# Minibinder variants against tRNA (guanine(46)-N(7))-methyltransferase

The target is tRNA (guanine(46)-N(7))-methyltransferase from an Actinomycetes bacterium, and the sequence used may be a single domain of it. The site consists of a β-strand and nearby loops and helices, with a mix of aromatic and charged side chains.

Target sequence: MAVASLDEVWIFFPDPWPKQREQSRRLLRPEVVAQLAEVLKPGGCIRLATDIEDYWRKSADIIASSGFFAAPTVGRPEWRIETVFEKRGNAAGLPAVDMSFERL

Starting design, an 89-residue minibinder: RKVMVPGPFDAREQIEQGRELGVDKFDAQGGAAYVRALQRAIGEEPLGAVVDPDDPDIRTLPFRADAELDEEALDEVDELGERRLRRLR

Predicted structure:
């Protein structure tokens, strides 16, 4: 993927790999965030949606540590359609948190 | 230009919605069985990948959003997602 060629990257309900020994399998790790920073245009963004607090908390920390992204904006885009999986999570009291991180 | 990385629990729905919303490419990340099934479903050679050399089961592979979909492979993706979800519960 060419440098600064993307406007947005969407990461919705990624595999949470919740056990501590498995968390290196999560998509949003420092080397991936650096690659995303390279391919995203200034003013572009990463969009994350997850119902796992540990995931979005740690992902936000990793993205902030890269120095290439603004602090996240929390909020669900109107166009993000609720899937059957998300409906089940809502019924179980596990609502998604949506974040966007602007490429500086 | 937009890239979508569908999660395993609703990948079919995410792919369908992403195509309607004008996503240009899909990428993949997850366990090896899931990633292989998703690659077969989309039928595209990866344009690039984020590969974790310490965990060979995790790959990120861009796909084209306009590729013809393989329904048998999407059925496998659905099954793998449901199996993964049950293991997390």
């Amino acid at each position: 993927m060419a440098v600064a060629s993307l406007d947005e990257v969407w990461i919705f309900f990624p595999d949470p790999w919740p056990k501590q020994r498995e968390q290196s399998r999560r998509l949003l790790r420092p080397e991936v965030v650096a690659q995303l920073a390279e391919v995203l245009k200034p003013g572009g963004c990463i969009r994350l949606a997850t119902d796992i607090e540990d995931y979005w908390r740690k992902s936000a920390d990793i993205i902030a540590s890269s120095g290439f992204f603004a602090a996240p904006t929390v909020g669900r885009p109107e166009w993000r359609i609720e899937t059957v999986f998300e409906k089940r999570g809502n019924a179980a009291g596990l609502p998604a948190v949506d974040m966007s991180f602007e490429r500086l | 230009r937009k890239v979508m990385v569908p999660g395993p629990f609703d990948a079919r729905e995410q792919i369908e919605q992403g195509r309607e919303l004008g996503v240009d490419k899909f990428d993949a990340q997850g366990g090896a069985a899931y990633v292989r099934a998703l690659q077969r479903a989309i039928g595209e050679e990866p344009l690039g990948a984020v590969v974790d050399p310490d965990d060979p089961d995790i790959r990120t592979l861009p796909f084209r959003a306009d590729a013809e979909l393989d329904e048998e492979a999407l059925d496998e993706v659905d099954e793998l997602g449901e199996r993964r979800l049950r293991r997390l519960r």

Binding has not been measured, and all structures and outcomes here are computed predictions.

In the starting design, the binder's first strand pairs with the target strand through backbone hydrogen bonds. Helix 1 lies against target W10, F12 and the stretch from W79 to V84, while helix 3 reaches the D15 to P18 loop, F85 and R88. Each variant is made from the running best and compared with it.

Variant 1. E44->G changes a binder loop glutamate that has no steady contact with the target. The predicted effect on binding is favorable, and the mutation is carried forward. Glycine makes no steady contact either, so the interface does not explain the gain. Its backbone freedom may suit this loop.

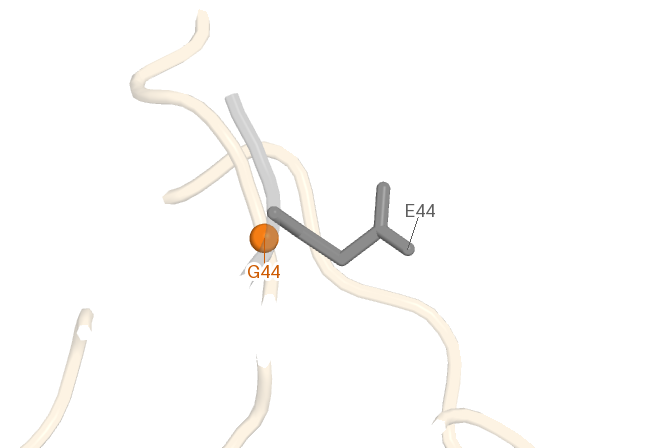
Binder E44->G, with the old side chain in gray and the new residue in orange; target residues, blue in close-ups, are too distant to be drawn here. Here and below, any dashes link polar atoms that lie close in one sampled model; the text counts only contacts that most of the models share.

Variant 2. R84->Y replaces a helix 3 arginine that forms a salt bridge with target D15 and rests against target W17. Introduced into the binder, it gives a predicted affinity that is severely compromised. The tyrosine hydrogen-bonds to D15 but loses W17, while binder R89 picks up a contact with target F85. A neutral hydrogen bond is probably a poor substitute for a side chain that both pairs with the acid and lies against the aromatic ring.

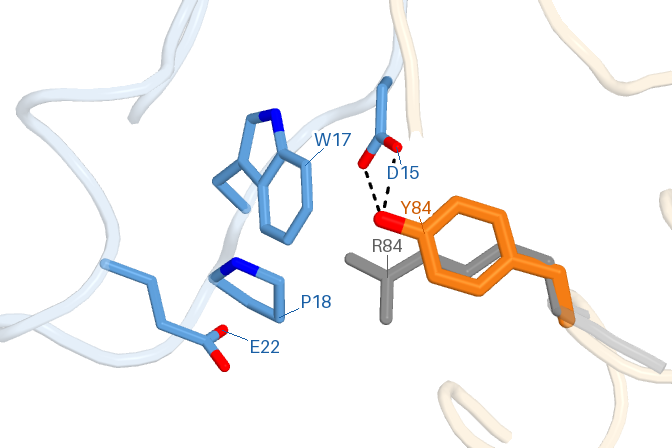
Binder R84->Y with target D15, W17, P18 and E22.

Variant 3. Q14->K alters a helix 1 glutamine that packs against target F12 and hydrogen-bonds to its backbone. After this mutation, the binder is expected to lose affinity relative to the running best. Lysine keeps the hydrogen bond but packs against target F13 instead. Binder D10 gains bonds to the backbone of target V84 and F85, whereas binder G7 loses its backbone bond to F12 and binder E13 its packing against V84. The longer, charged side chain may unsettle the end of the strand pairing.

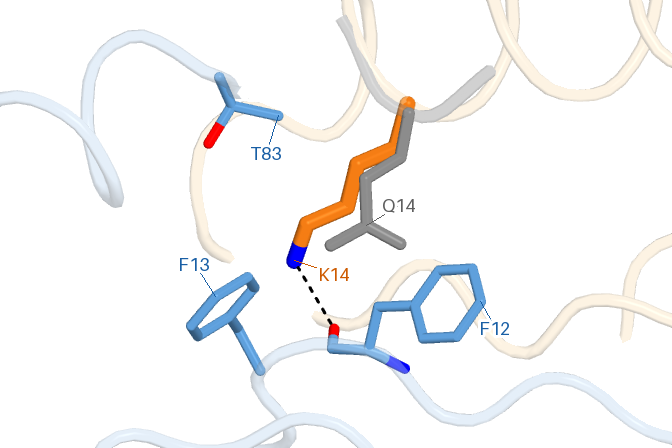
Binder Q14->K with target F12, F13 and T83.

Variant 4. L85->V shortens a helix 3 leucine that lies against target F85. Next to the running best, this variant is modelled to bind about equally well, and it is not retained. Valine still reaches the ring, which suggests that the contact does not depend on leucine's exact shape.

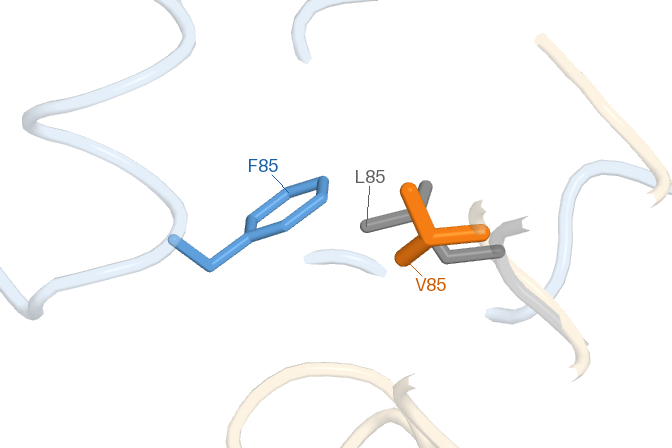
Binder L85->V beside target F85.

Variant 5. D10->Y replaces a binder loop aspartate that hydrogen-bonds to target T83 and sits against both T83 and F85. The mutation is expected to weaken binding greatly. The variant cannot be placed on the target with confidence, so its contacts are uncertain. Plausibly, a space suited to a short hydrogen-bond acceptor has no room for a ring.

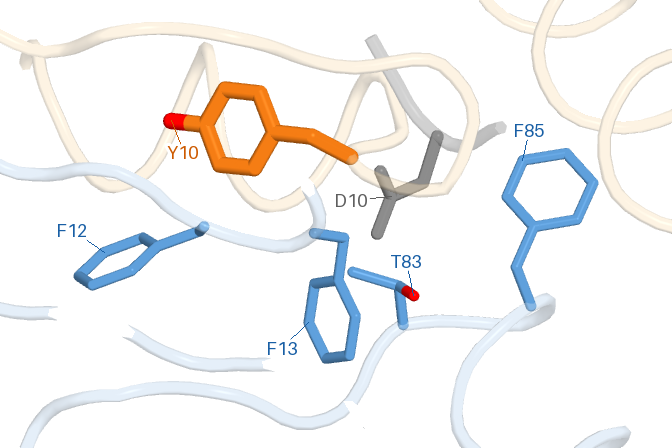
Binder D10->Y with target F12, F13, T83 and F85.

Variant 6. D27->I changes an aspartate in binder strand 2 that makes no lasting contact with the target. The prediction is favorable, and the mutation joins E44->G in the running best. Isoleucine only grazes target M1, while binder I58 gains packing against target W17. Since β-branched residues suit strands better than aspartate does, the benefit may come from a steadier binder sheet.

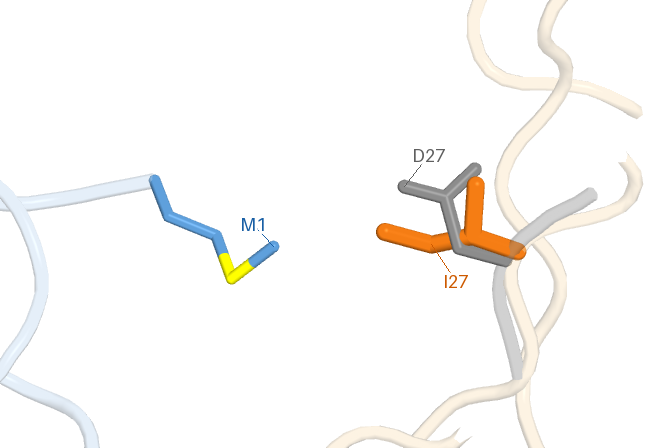
Binder D27->I near target M1.

Variant 7. L85->R puts a charged residue in place of the helix 3 leucine that contacts target F85. The resulting affinity is predicted to be improved, and the mutation is kept. Arginine still packs against F85, although it brings a positive charge close to target R88. Its long stem may preserve the nonpolar contact while its head interacts with the ring or with solvent, but the contacts alone do not account for the gain.

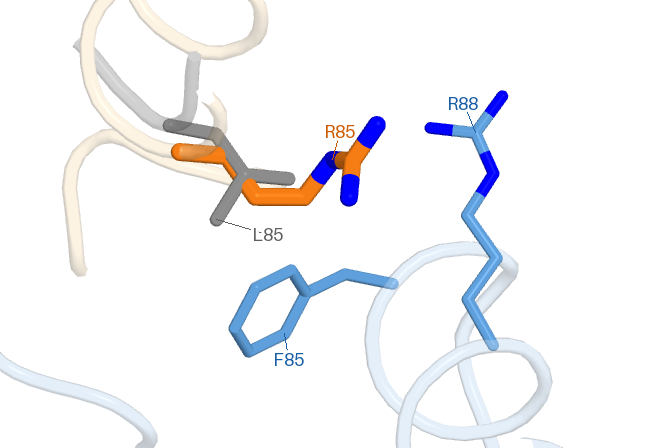
Binder L85->R with target F85 and R88.

Variant 8. E82->S replaces the helix 3 glutamate that forms a salt bridge with target R88. With this change, the binder shows a computed loss in affinity relative to the running best. Serine makes no steady contact with the target. The missing charge need not be the cause, since serine is also much shorter and less favorable in a helix.

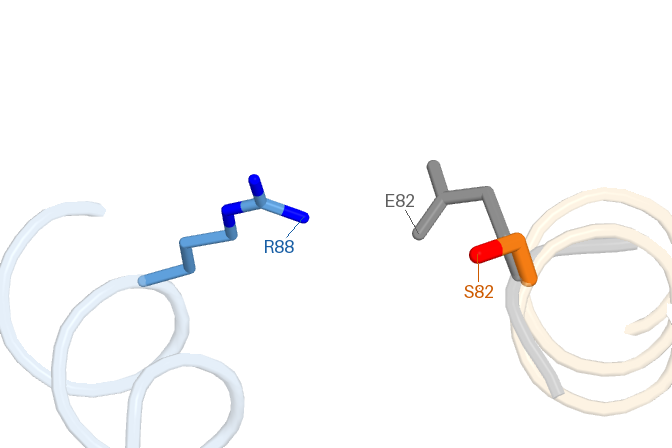
Binder E82->S near target R88.

Variant 9. E13->Y changes a helix 1 glutamate that lies against target T83 and V84 and hydrogen-bonds to the V84 backbone. Compared with the running best, the variant is predicted to bind far worse. Tyrosine packs against target I81 and T83 and gives up both contacts with V84. Binder D10 gains bonds to the backbone of target V84 and F85, but these apparently cannot make up for the glutamate's fit.

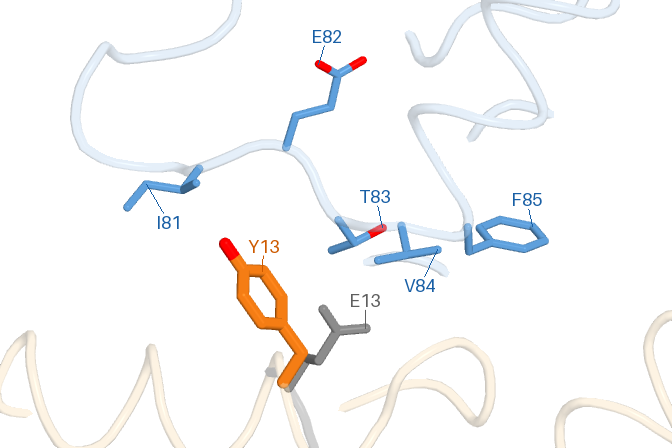
Binder E13->Y with target I81, E82, T83, V84 and F85.

Variant 10. Q17->W enlarges a helix 1 residue that rests on target I81. It is expected to leave binding about as it is, so the running best keeps glutamine. The tryptophan touches target T83 as well as I81. The position seems to have room for bulk without benefiting from it.

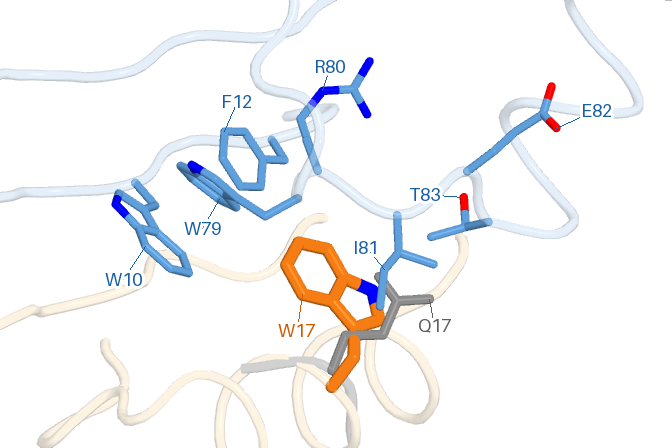
Binder Q17->W with target W10, F12 and W79 through T83.

Variant 11. D52->S alters a binder loop aspartate that only brushes target R29. The computed effect on binding is unfavorable. Serine has no lasting contact with the target. So light a contact explains little, though the aspartate may offer a longer-range attraction to the arginine that a neutral residue cannot.

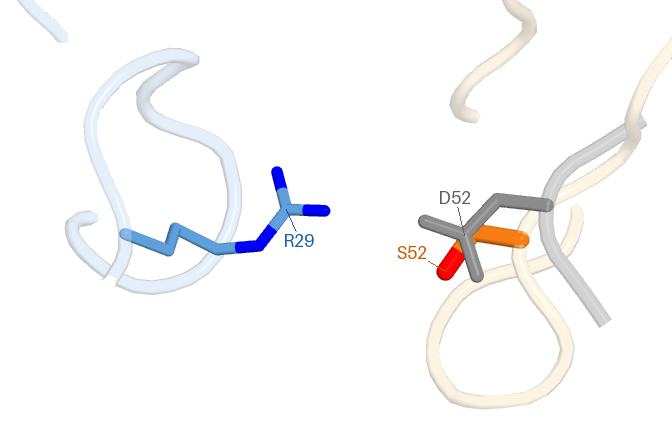
Binder D52->S near target R29.

Variant 12. F9->N replaces a binder loop phenylalanine nestled against target D15, P16 and F85. The mutation leaves the predicted affinity badly compromised. Asparagine retains only the F85 contact. Farther away, binder D55 loses its salt bridge to target R25, and binder I58 comes off target W17 and R25. The ring probably bridges two parts of the site and helps seat the neighboring regions of the binder.

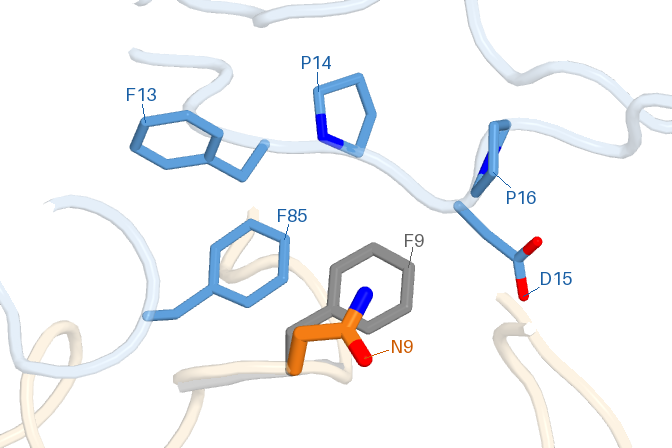
Binder F9->N with target F13, P14, D15, P16 and F85.

Variant 13. I58->F changes an isoleucine in binder strand 3 that packs against target W17 and R25. After the mutation, a loss in affinity relative to the running best is predicted. Phenylalanine finds no steady partner, and the salt bridge from binder D57 to target R25 disappears too. The larger ring may fit poorly here and shift how the binder sits.

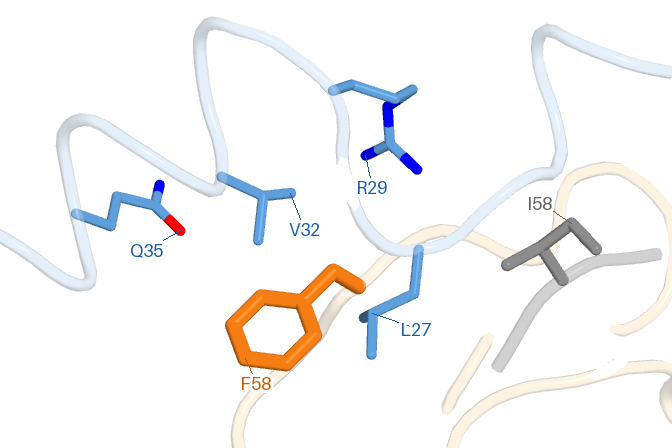
Binder I58->F, with the old binder laid onto the new pose and target L27, R29, V32 and Q35 drawn.

Variant 14. E82->L returns to the binder glutamate paired with target R88. Next to the running best, this variant is modelled to bind about equally well, and glutamate stays. Leucine makes only glancing contact with R88, so the salt bridge appears dispensable. Taken with E82->S, this suggests that side-chain size or helix preference matters more here than charge.

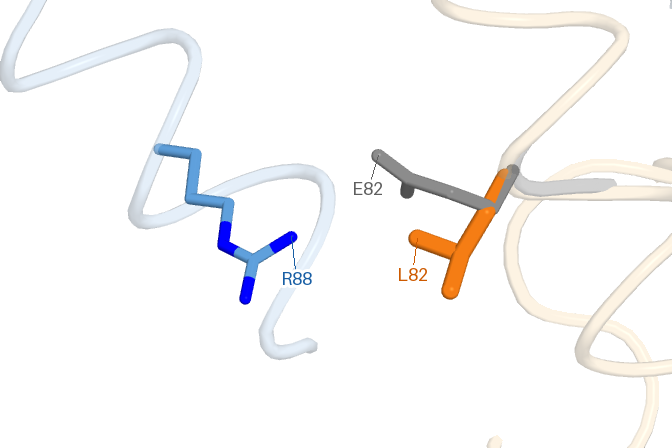
Binder E82->L near target R88.

Variant 15. R84->M puts a flexible, neutral side chain in place of the binder arginine that pairs with target D15 and lies against target W17. It is expected to weaken binding. Methionine scarcely reaches D15 and loses W17, while binder F9 gains a contact with target F13. Both methionine and tyrosine give up the salt bridge and the W17 packing, so that combination is the likely source of arginine's advantage.

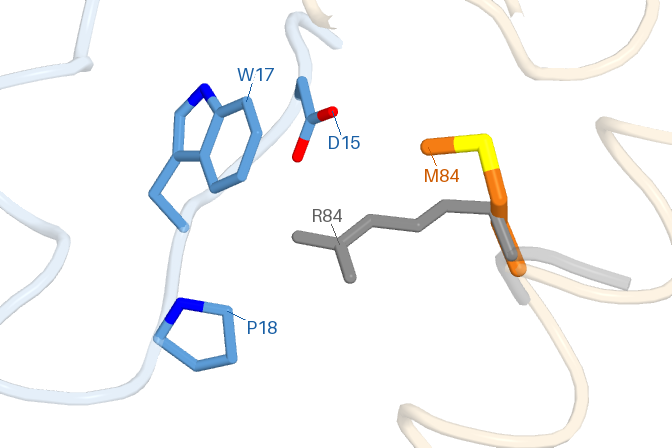
Binder R84->M with target D15, W17 and P18.

Variant 16. V23->I adds one carbon to a binder loop valine that sits against target W10. The prediction is strongly unfavorable. Isoleucine still contacts W10, binder K2 gains packing against target E8, and binder D57 loses its salt bridge to target R25. These changes do not readily explain so large an effect, though a tight fit beside W10 could let a little extra bulk displace the binder.

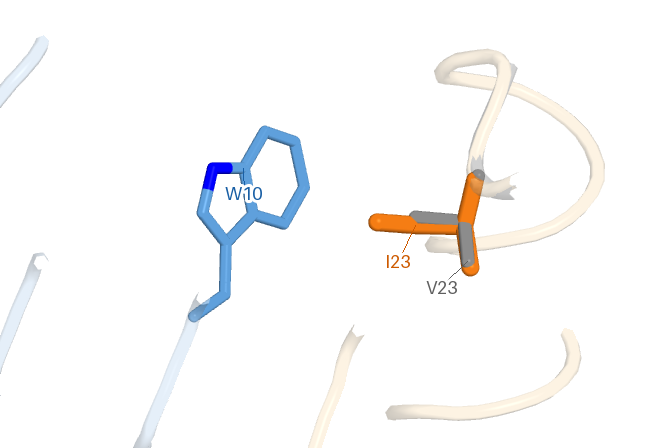
Binder V23->I beside target W10.

Variant 17. L21->V shortens a helix 1 leucine that touches both target W10 and W79. Introduced into the binder, it gives a lower computed affinity. Valine keeps W10 but no longer reaches W79. Leucine's length is probably needed to span the two rings, and valine is also less suited to a helix.

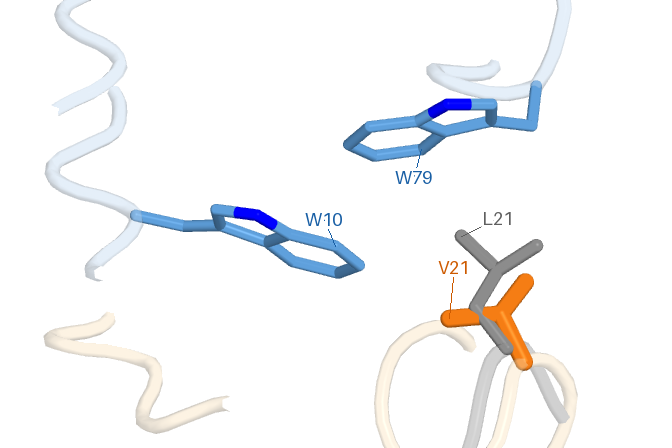
Binder L21->V with target W10 and W79.

Variant 18. F9->Y adds a hydroxyl to the binder ring that contacts target D15, P16 and F85. With it, the binder is predicted to lose affinity relative to the running best. Tyrosine keeps those contacts and adds a hydrogen bond to D15, while binder D52 gains a salt bridge with target R29. The contacts therefore do not explain the loss. Taking the hydroxyl out of water may cost more than its new bond returns.

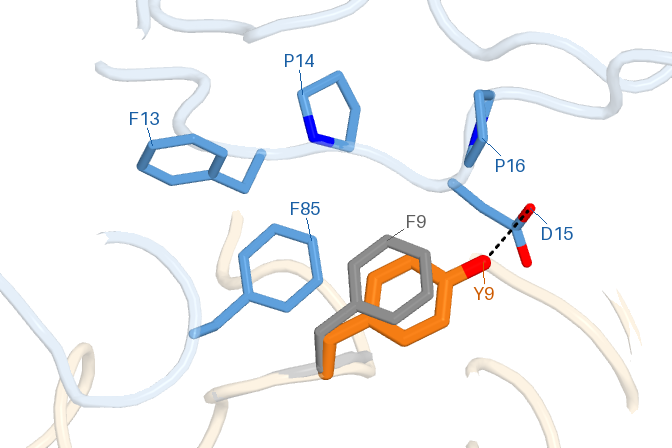
Binder F9->Y with target F13, P14, D15, P16 and F85.

The overall best design is E44->G/D27->I/L85->R. It is predicted to bind far better than the starting design, and its interface is modelled with confidence.

Final sequence: RKVMVPGPFDAREQIEQGRELGVDKFIAQGGAAYVRALQRAIGGEPLGAVVDPDDPDIRTLPFRADAELDEEALDEVDELGERRRRRLR

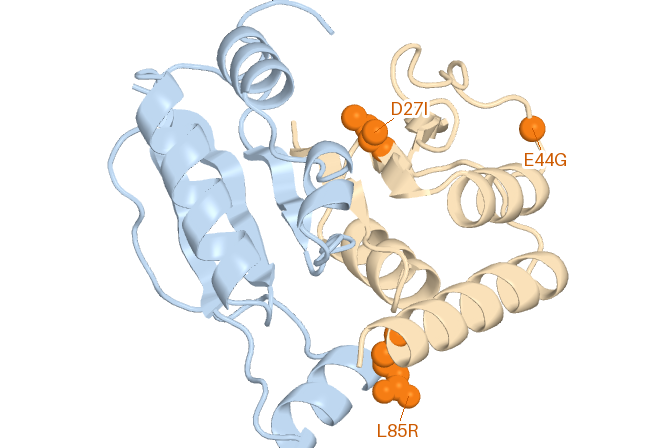
The final complex, with the target in pale blue, the binder in pale orange and the changes E44->G/D27->I/L85->R as orange spheres.

## What the target wants from a binder

The predictions favor a binder whose first strand and flanking residues pair with the target backbone from D7 to F12, with closely fitted nonpolar side chains around that pairing. Binder F9 bridges target D15, P16 and F85, binder L21 spans target W10 and W79, binder V23 sits against target W10, and binder I58 meets target W17 and R25. Shortening position 21, enlarging 23 or 58, and making 9 more polar all lower the predicted affinity.

Among polar residues, the predictions favor binder D10 and E13 as hydrogen-bond partners for target T83 and the V84 backbone, binder Q14 at the backbone of target F12, and binder R84 against target D15 and W17. Tyrosine at binder position 10, 13 or 84 is especially disfavored, with smaller penalties for lysine at 14 and methionine at 84. Aspartate is preferred to serine at binder position 52, near target R29.

Other binder positions allow more freedom. Position 17 accepts tryptophan, and position 82 accepts leucine, though serine is disfavored there. The predicted gains come from arginine at 85, against target F85, and from glycine at loop position 44 and isoleucine at strand position 27, where a better match to the binder's own fold may matter more than contact with the target.